# Minibinder edits against a DUF3303 domain-containing protein

An arginine on a loop between a helix and a strand marked the binding site on this DUF3303 domain-containing protein. An 87-residue minibinder faced the site mainly through its second helix. All structures and binding effects described here came from structure prediction, not from experiments.

Target sequence: MLFMVIEHFRGGNPLPVYNRFRSQGRLAPEGLTYVSSWVSEDLTTCYQVMETKERKLLDEWIANWNDVVDFEVVPVITSAEASSKVFRNGSE

Starting binder: SPAEELEAAKRRLVKRVARAIREKQEELKGEIGEEEAEAIAMALLIELYNLYDQLRSREDVSLEEFAELLRERLREVASFADELFER

Each round edited the baseline, meaning the best binder up to that point, and was compared with it. Edits were carried forward only where stated.

## Round 1: Asp53→Leu

Leucine replaced the binder's Asp53, which lay in helix 2 against target Arg26 and Tyr34 and formed a salt bridge with the arginine. The edit was predicted to weaken binding greatly. No reliable pose emerged, probably because leucine could not balance the arginine's charge.

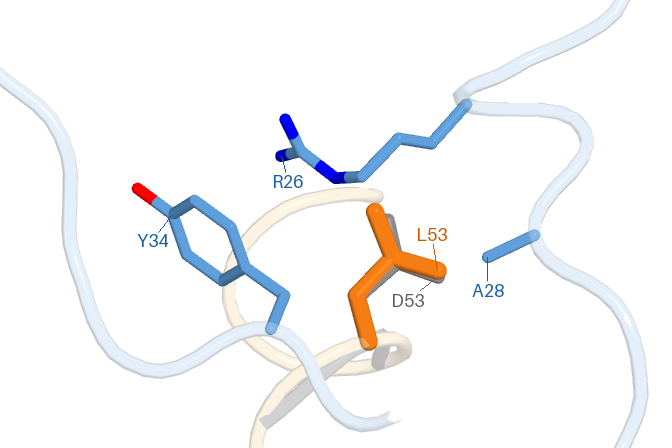
Asp53→Leu overlaid on the baseline pose, with the old side chain gray, the new one orange, and target Arg26, Ala28 and Tyr34 blue. These views use one predicted model apiece and draw its polar contacts as dashes; some don't hold up in repeat predictions, and the text doesn't count them.

## Round 2: Met42→Trp

Met42, resting on target Tyr18 and Arg22 from helix 2, became tryptophan. This was computed to be unfavorable. The binder's placement was uncertain; a rigid ring may have fitted less easily than flexible methionine.

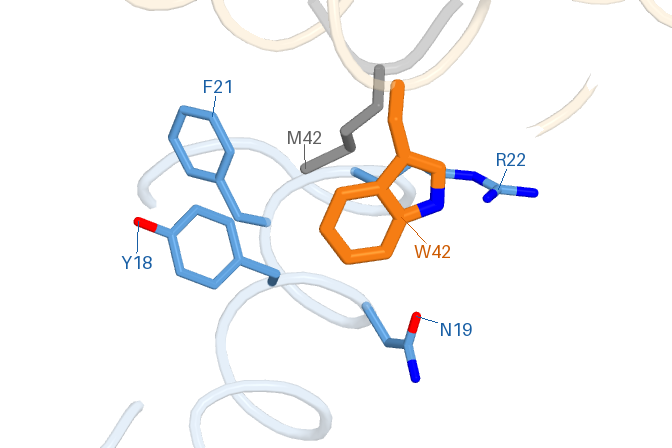
Met42→Trp beside target Tyr18, Phe21 and Arg22.

## Round 3: Tyr49→Met

Tyr49 in helix 2, which covered target Phe21 and Gly25, was changed to methionine. Predicted binding stayed about level. Methionine kept only the Phe21 contact, and binder Leu45, Asp53 and Arg56 each shed an interaction. Hydrophobic cover of Phe21 may have sufficed here.

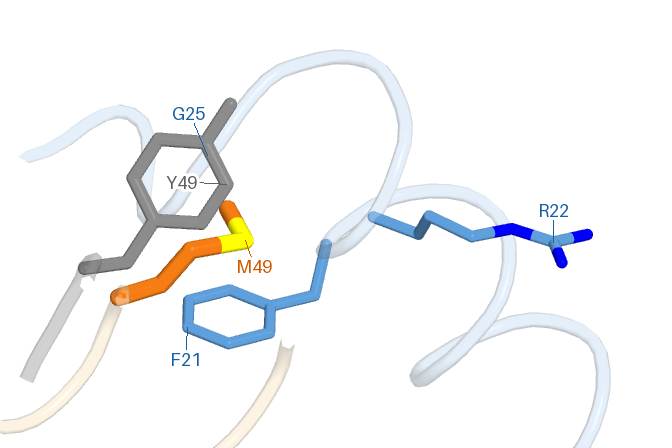
Tyr49→Met with target Phe21, Arg22 and Gly25.

## Round 4: Asp53→Gly

Glycine removed the Asp53 side chain that had met target Arg26 and Tyr34. The modelled interface deteriorated sharply, leaving no dependable pose. Losing the salt bridge was the likely cause, and glycine may also have loosened the helix.

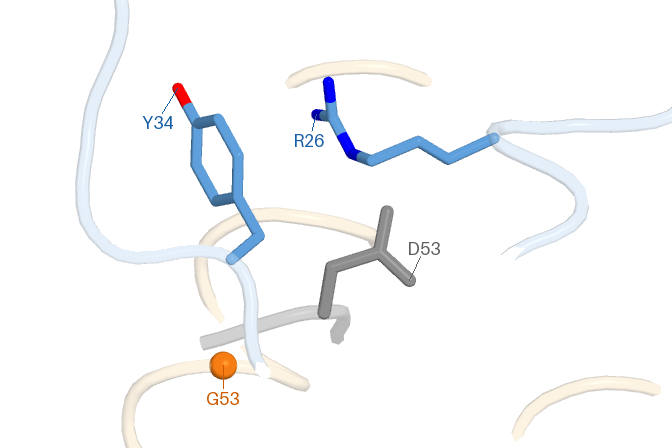
Asp53→Gly laid onto the baseline pose near target Arg26 and Tyr34.

## Round 5: Glu38→Ala

Glu38, a helix 2 salt-bridge partner of target Arg22, became alanine. The edit was expected to hurt badly. The binder could not be placed confidently, suggesting that this baseline relied on an acid near that arginine.

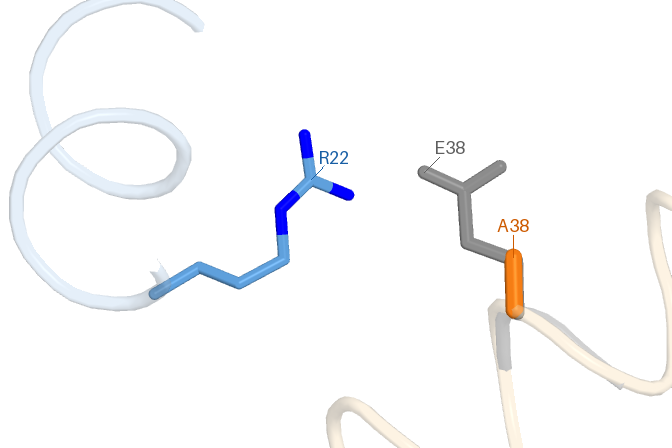
Glu38→Ala superimposed on the baseline pose beside target Arg22.

## Round 6: Gln54→Ile

Isoleucine took the place of Gln54 in helix 2, which touched target Tyr34 and hydrogen-bonded to the target's Val35 backbone. It was computed to be highly unfavorable. The pose was unresolved, plausibly because a hydrocarbon side chain could not hydrogen-bond to the strand.

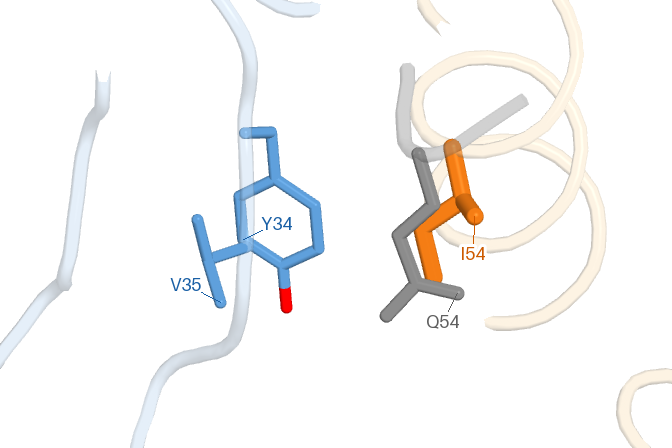
Gln54→Ile next to target Tyr34 and Val35.

## Round 7: Asp53→Ser

Asp53, the neighbor of target Arg26 and Tyr34, was exchanged for serine. Binding was predicted to weaken substantially, and no trustworthy pose remained. A small polar group apparently could not stand in for a negative charge.

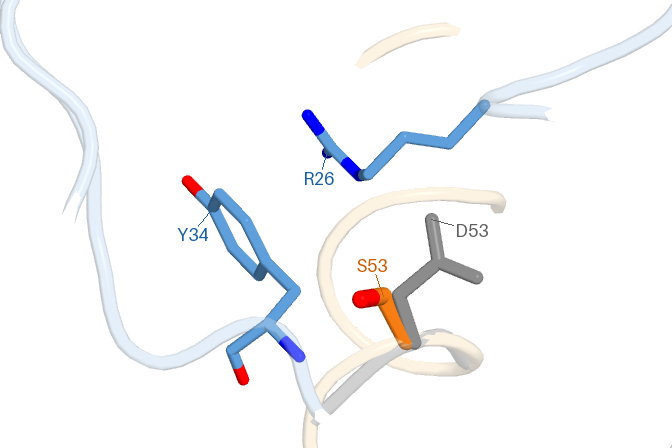
Asp53→Ser on the baseline pose, with target Arg26 and Tyr34.

## Round 8: Asn50→Met

Asn50 in helix 2 hydrogen-bonded to target Arg26 and leaned on target Tyr34. With methionine there, the modelled interface deteriorated severely. New contacts could not be assigned, but losing the amide oxygen, a good acceptor for arginine, was a likely reason.

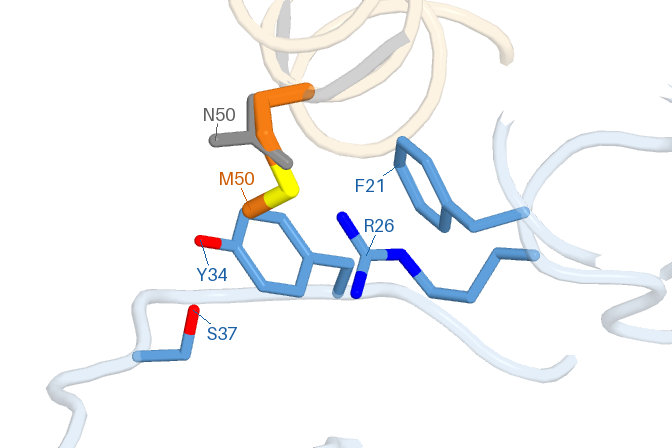
Asn50→Met overlaid on the baseline pose among target Phe21, Arg26, Tyr34 and Ser37.

## Round 9: Asn50→Val

Valine was substituted for Asn50, beside target Arg26 and Tyr34. This was expected to hurt considerably, and the binder had no settled placement. Valine is close to asparagine in size, which pointed to lost polarity more than bulk.

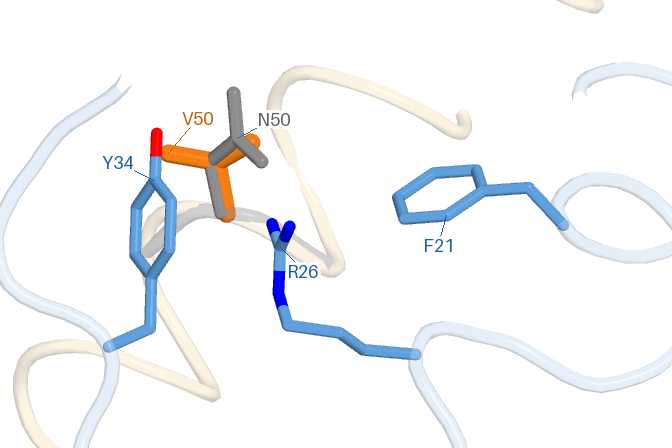
Asn50→Val on the baseline pose near target Phe21, Arg26 and Tyr34.

## Round 10: Met42→Glu

Glutamate replaced Met42 where it contacted target Tyr18 and Arg22. The edit was predicted to weaken binding. No convincing pose formed despite the nearby positive charge, so this spot probably preferred nonpolar packing.

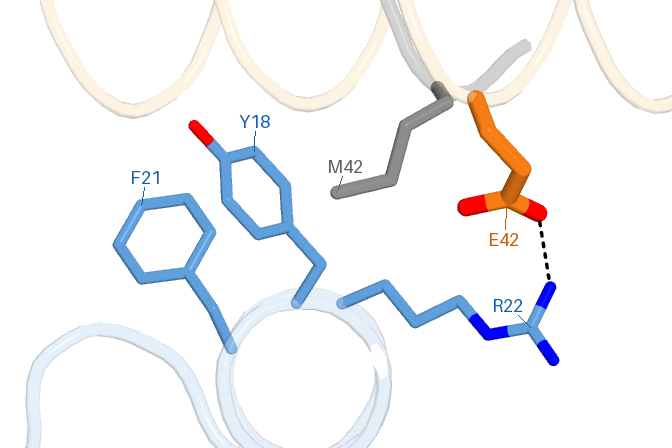
Met42→Glu with target Tyr18, Phe21 and Arg22.

## Round 11: Asn50→Leu

Asn50, which engaged target Arg26 and Tyr34, became leucine. The swap was computed to be strongly unfavorable, with the pose left in doubt. Leucine branches like asparagine, so the missing hydrogen bond again seemed responsible.

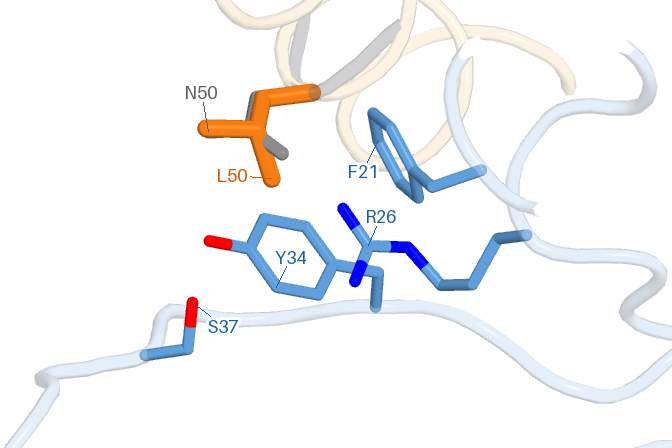
Asn50→Leu laid onto the baseline pose by target Phe21, Arg26, Tyr34 and Ser37.

## Round 12: Glu7→Arg

Glu7 in helix 1, close to the like-charged target Glu30, was switched to arginine. The modelled interface improved, and this variant became the baseline. Arg7 lay against Glu30 in a salt bridge, presumably turning repulsion into attraction. Binder Asp53 also gained a hydrogen bond between its backbone and that of target Tyr34.

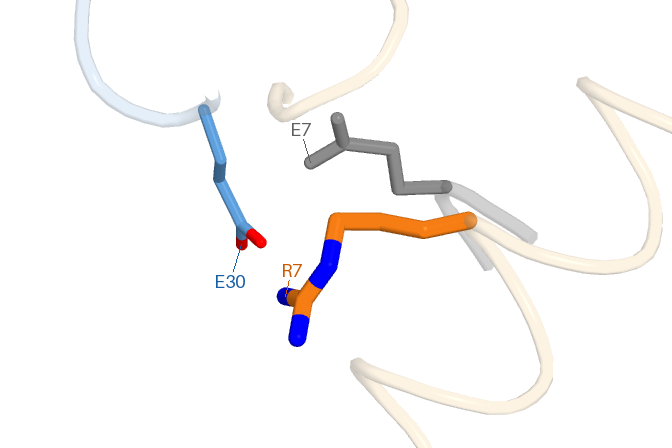
Glu7→Arg beside target Glu30.

## Round 13: Glu38→Asp and Asn50→Leu

One edit shortened Glu38, the partner of target Arg22, while the other put leucine where Asn50 met target Arg26 and Tyr34. Together they were expected to hurt greatly. No clear pose resulted. Leucine alone had been damaging in round 11 and could account for this, leaving the effect of Asp38 unknown.

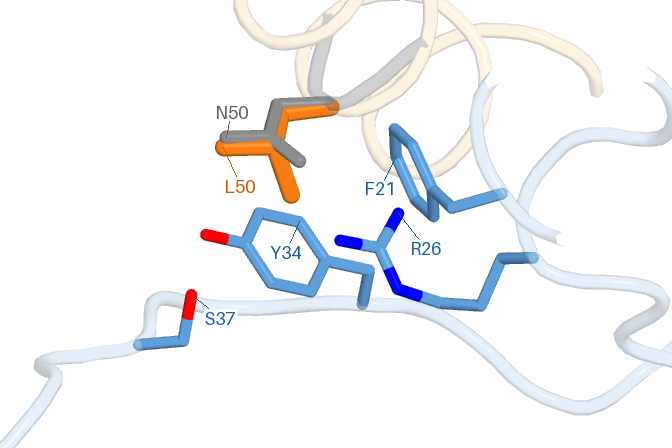
Asn50→Leu superimposed on the baseline pose with target Phe21, Arg26, Tyr34 and Ser37.

## Round 14: Gln25→Glu

Gln25, a helix 1 residue without a consistent target contact, became glutamate. The edit was predicted to strengthen binding and was kept. Glu25 had no stable partner either, and binder Glu38 lost its salt bridge to target Arg22, so the contacts did not explain the gain.

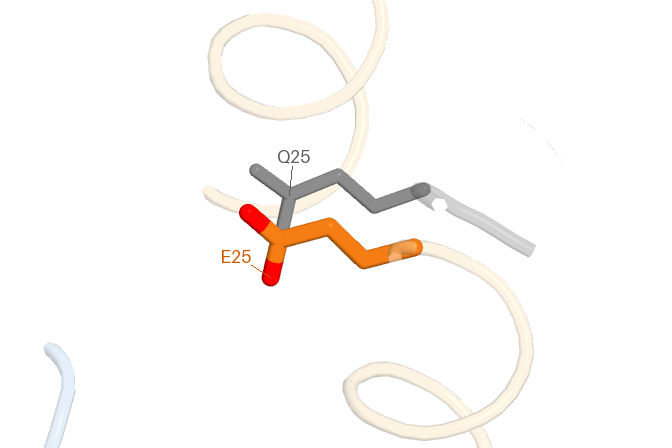
Gln25→Glu, with no target residue near enough to draw.

## Round 15: Ile46→Val

Ile46 in helix 2, by then only grazing target Tyr18 and Phe21, was trimmed to valine. The computed effect was roughly neutral, and isoleucine stayed. Valine just brushed Phe21; the deleted methyl group had probably contributed little.

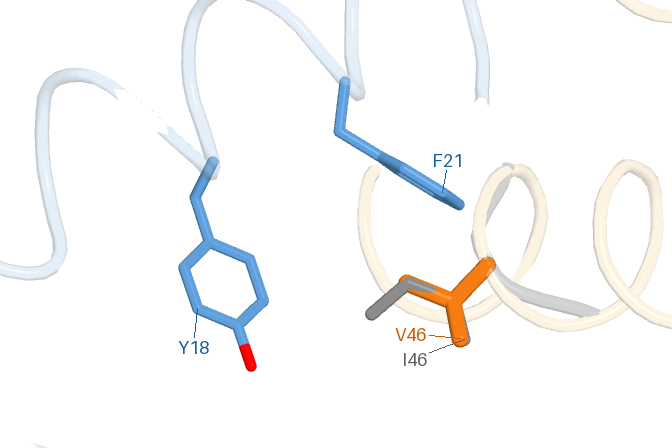
Ile46→Val near target Tyr18 and Phe21.

## Round 16: Ala18→Lys and Ile46→Thr

Lysine replaced Ala18 in helix 1, which had no lasting target contact, and threonine replaced Ile46, which skimmed target Tyr18 and Phe21. The pair was computed to be favorable, and both entered the baseline.

Lys18 hydrogen-bonded to the target's Ser23 backbone, and Thr46 settled against target Phe21. Binder Met42 traded target Tyr18 for Phe21, while binder Tyr49 gained packing on target Arg22 and a hydrogen bond to its backbone. Binder Arg7 lost its packing on target Glu30, and the binder's own Arg22 lost a hydrogen bond to the Ser23 backbone. A closer fit along the target helix may have helped, but neither edit could be credited alone.

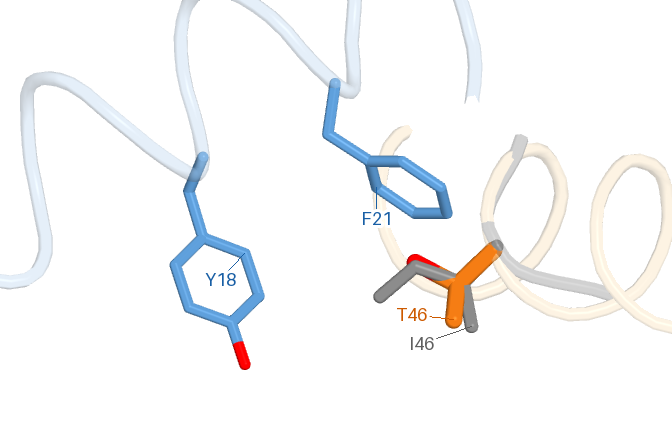
Ile46→Thr with target Tyr18 and Phe21.

## Round 17: Arg22→Phe

The binder's Arg22, in helix 1 and in faint contact with target Arg22 and Ser23, became phenylalanine. This was expected to help and was carried forward. The ring rested on target Arg22, probably adding packing surface while removing a clash of positive charges.

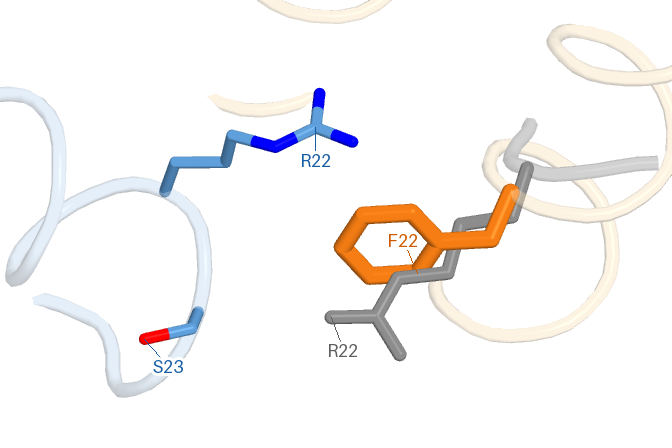
Binder Arg22→Phe beside target Arg22 and Ser23.

## Round 18: Asp53→Ser

Serine was tried in the updated baseline, where Asp53 packed against target Arg26 and Tyr34, with a salt bridge to the first and a backbone hydrogen bond to the second. The modelled interface deteriorated steeply. Ser53 still touched Tyr34 and hydrogen-bonded to Arg26, suggesting that a neutral hydrogen bond was a poor substitute for the charge pair.

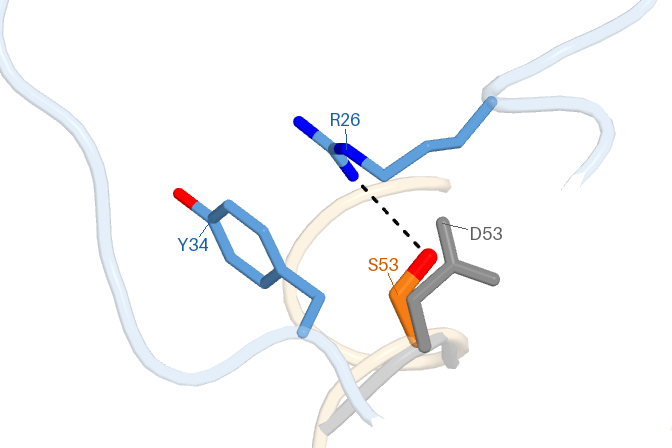
Asp53→Ser with target Arg26 and Tyr34.

## Round 19: Phe22→Ser

Binder Phe22, lying on target Arg22, was reduced to serine. Binding was predicted to weaken. Serine held no persistent target contact, most likely because it was too short to reach.

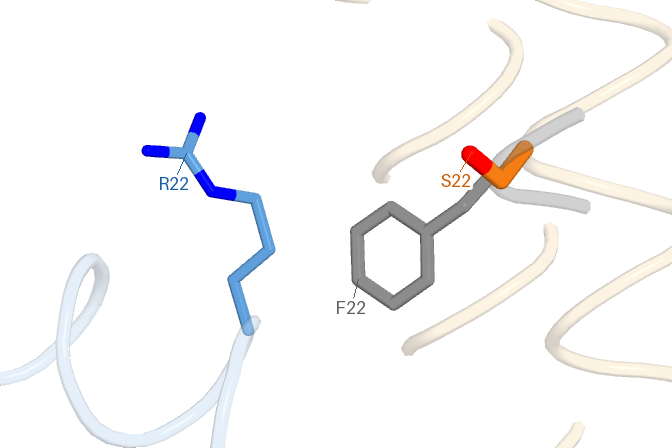
Binder Phe22→Ser near target Arg22.

## The best design and what the predictions favored

The round 17 design was the best overall, and its confidently modelled interface was greatly improved over the start. It carried Glu7→Arg, Ala18→Lys, Arg22→Phe, Gln25→Glu and Ile46→Thr.

Final binder: SPAEELRAAKRRLVKRVKRAIFEKEEELKGEIGEEEAEAIAMALLTELYNLYDQLRSREDVSLEEFAELLRERLREVASFADELFER

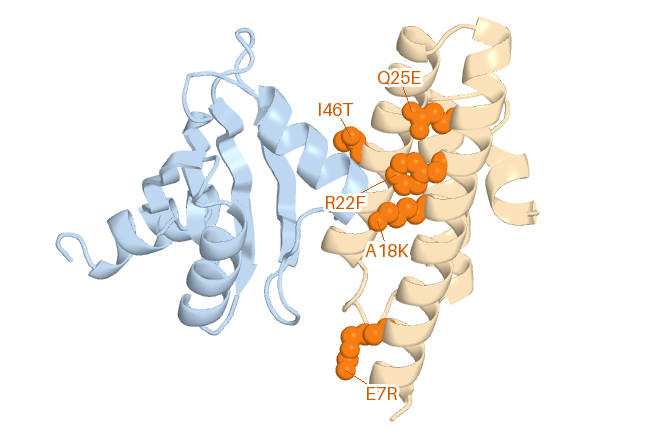
The whole final complex, with the target pale blue, the binder pale orange and side chains that differ from the start as orange spheres.

The predictions favored a polar cluster facing target Arg26, Tyr34 and Val35: an acid at binder position 53 and hydrogen-bonding amides at 50 and 54. Near target Glu30, they preferred a positive charge at position 7. Binder Arg56 and Ser57, neither of them edited, hydrogen-bonded to the same target loop.

Target Phe21 was covered by binder Met42, Thr46 and Tyr49, with some latitude at 46 and 49. Target Arg22 appeared to suit an aromatic ring at binder position 22 and a nearby acid, supplied by Glu38 at first and Glu25 in the final model. Binder Lys18 reached the target's Ser23 backbone, though it was tested only alongside Thr46.

The models argued against uncharged residues at 53, nonpolar ones at 50, isoleucine at 54, tryptophan or glutamate at 42, serine at 22, an acid at 7 and, at least in the starting design, alanine at 38.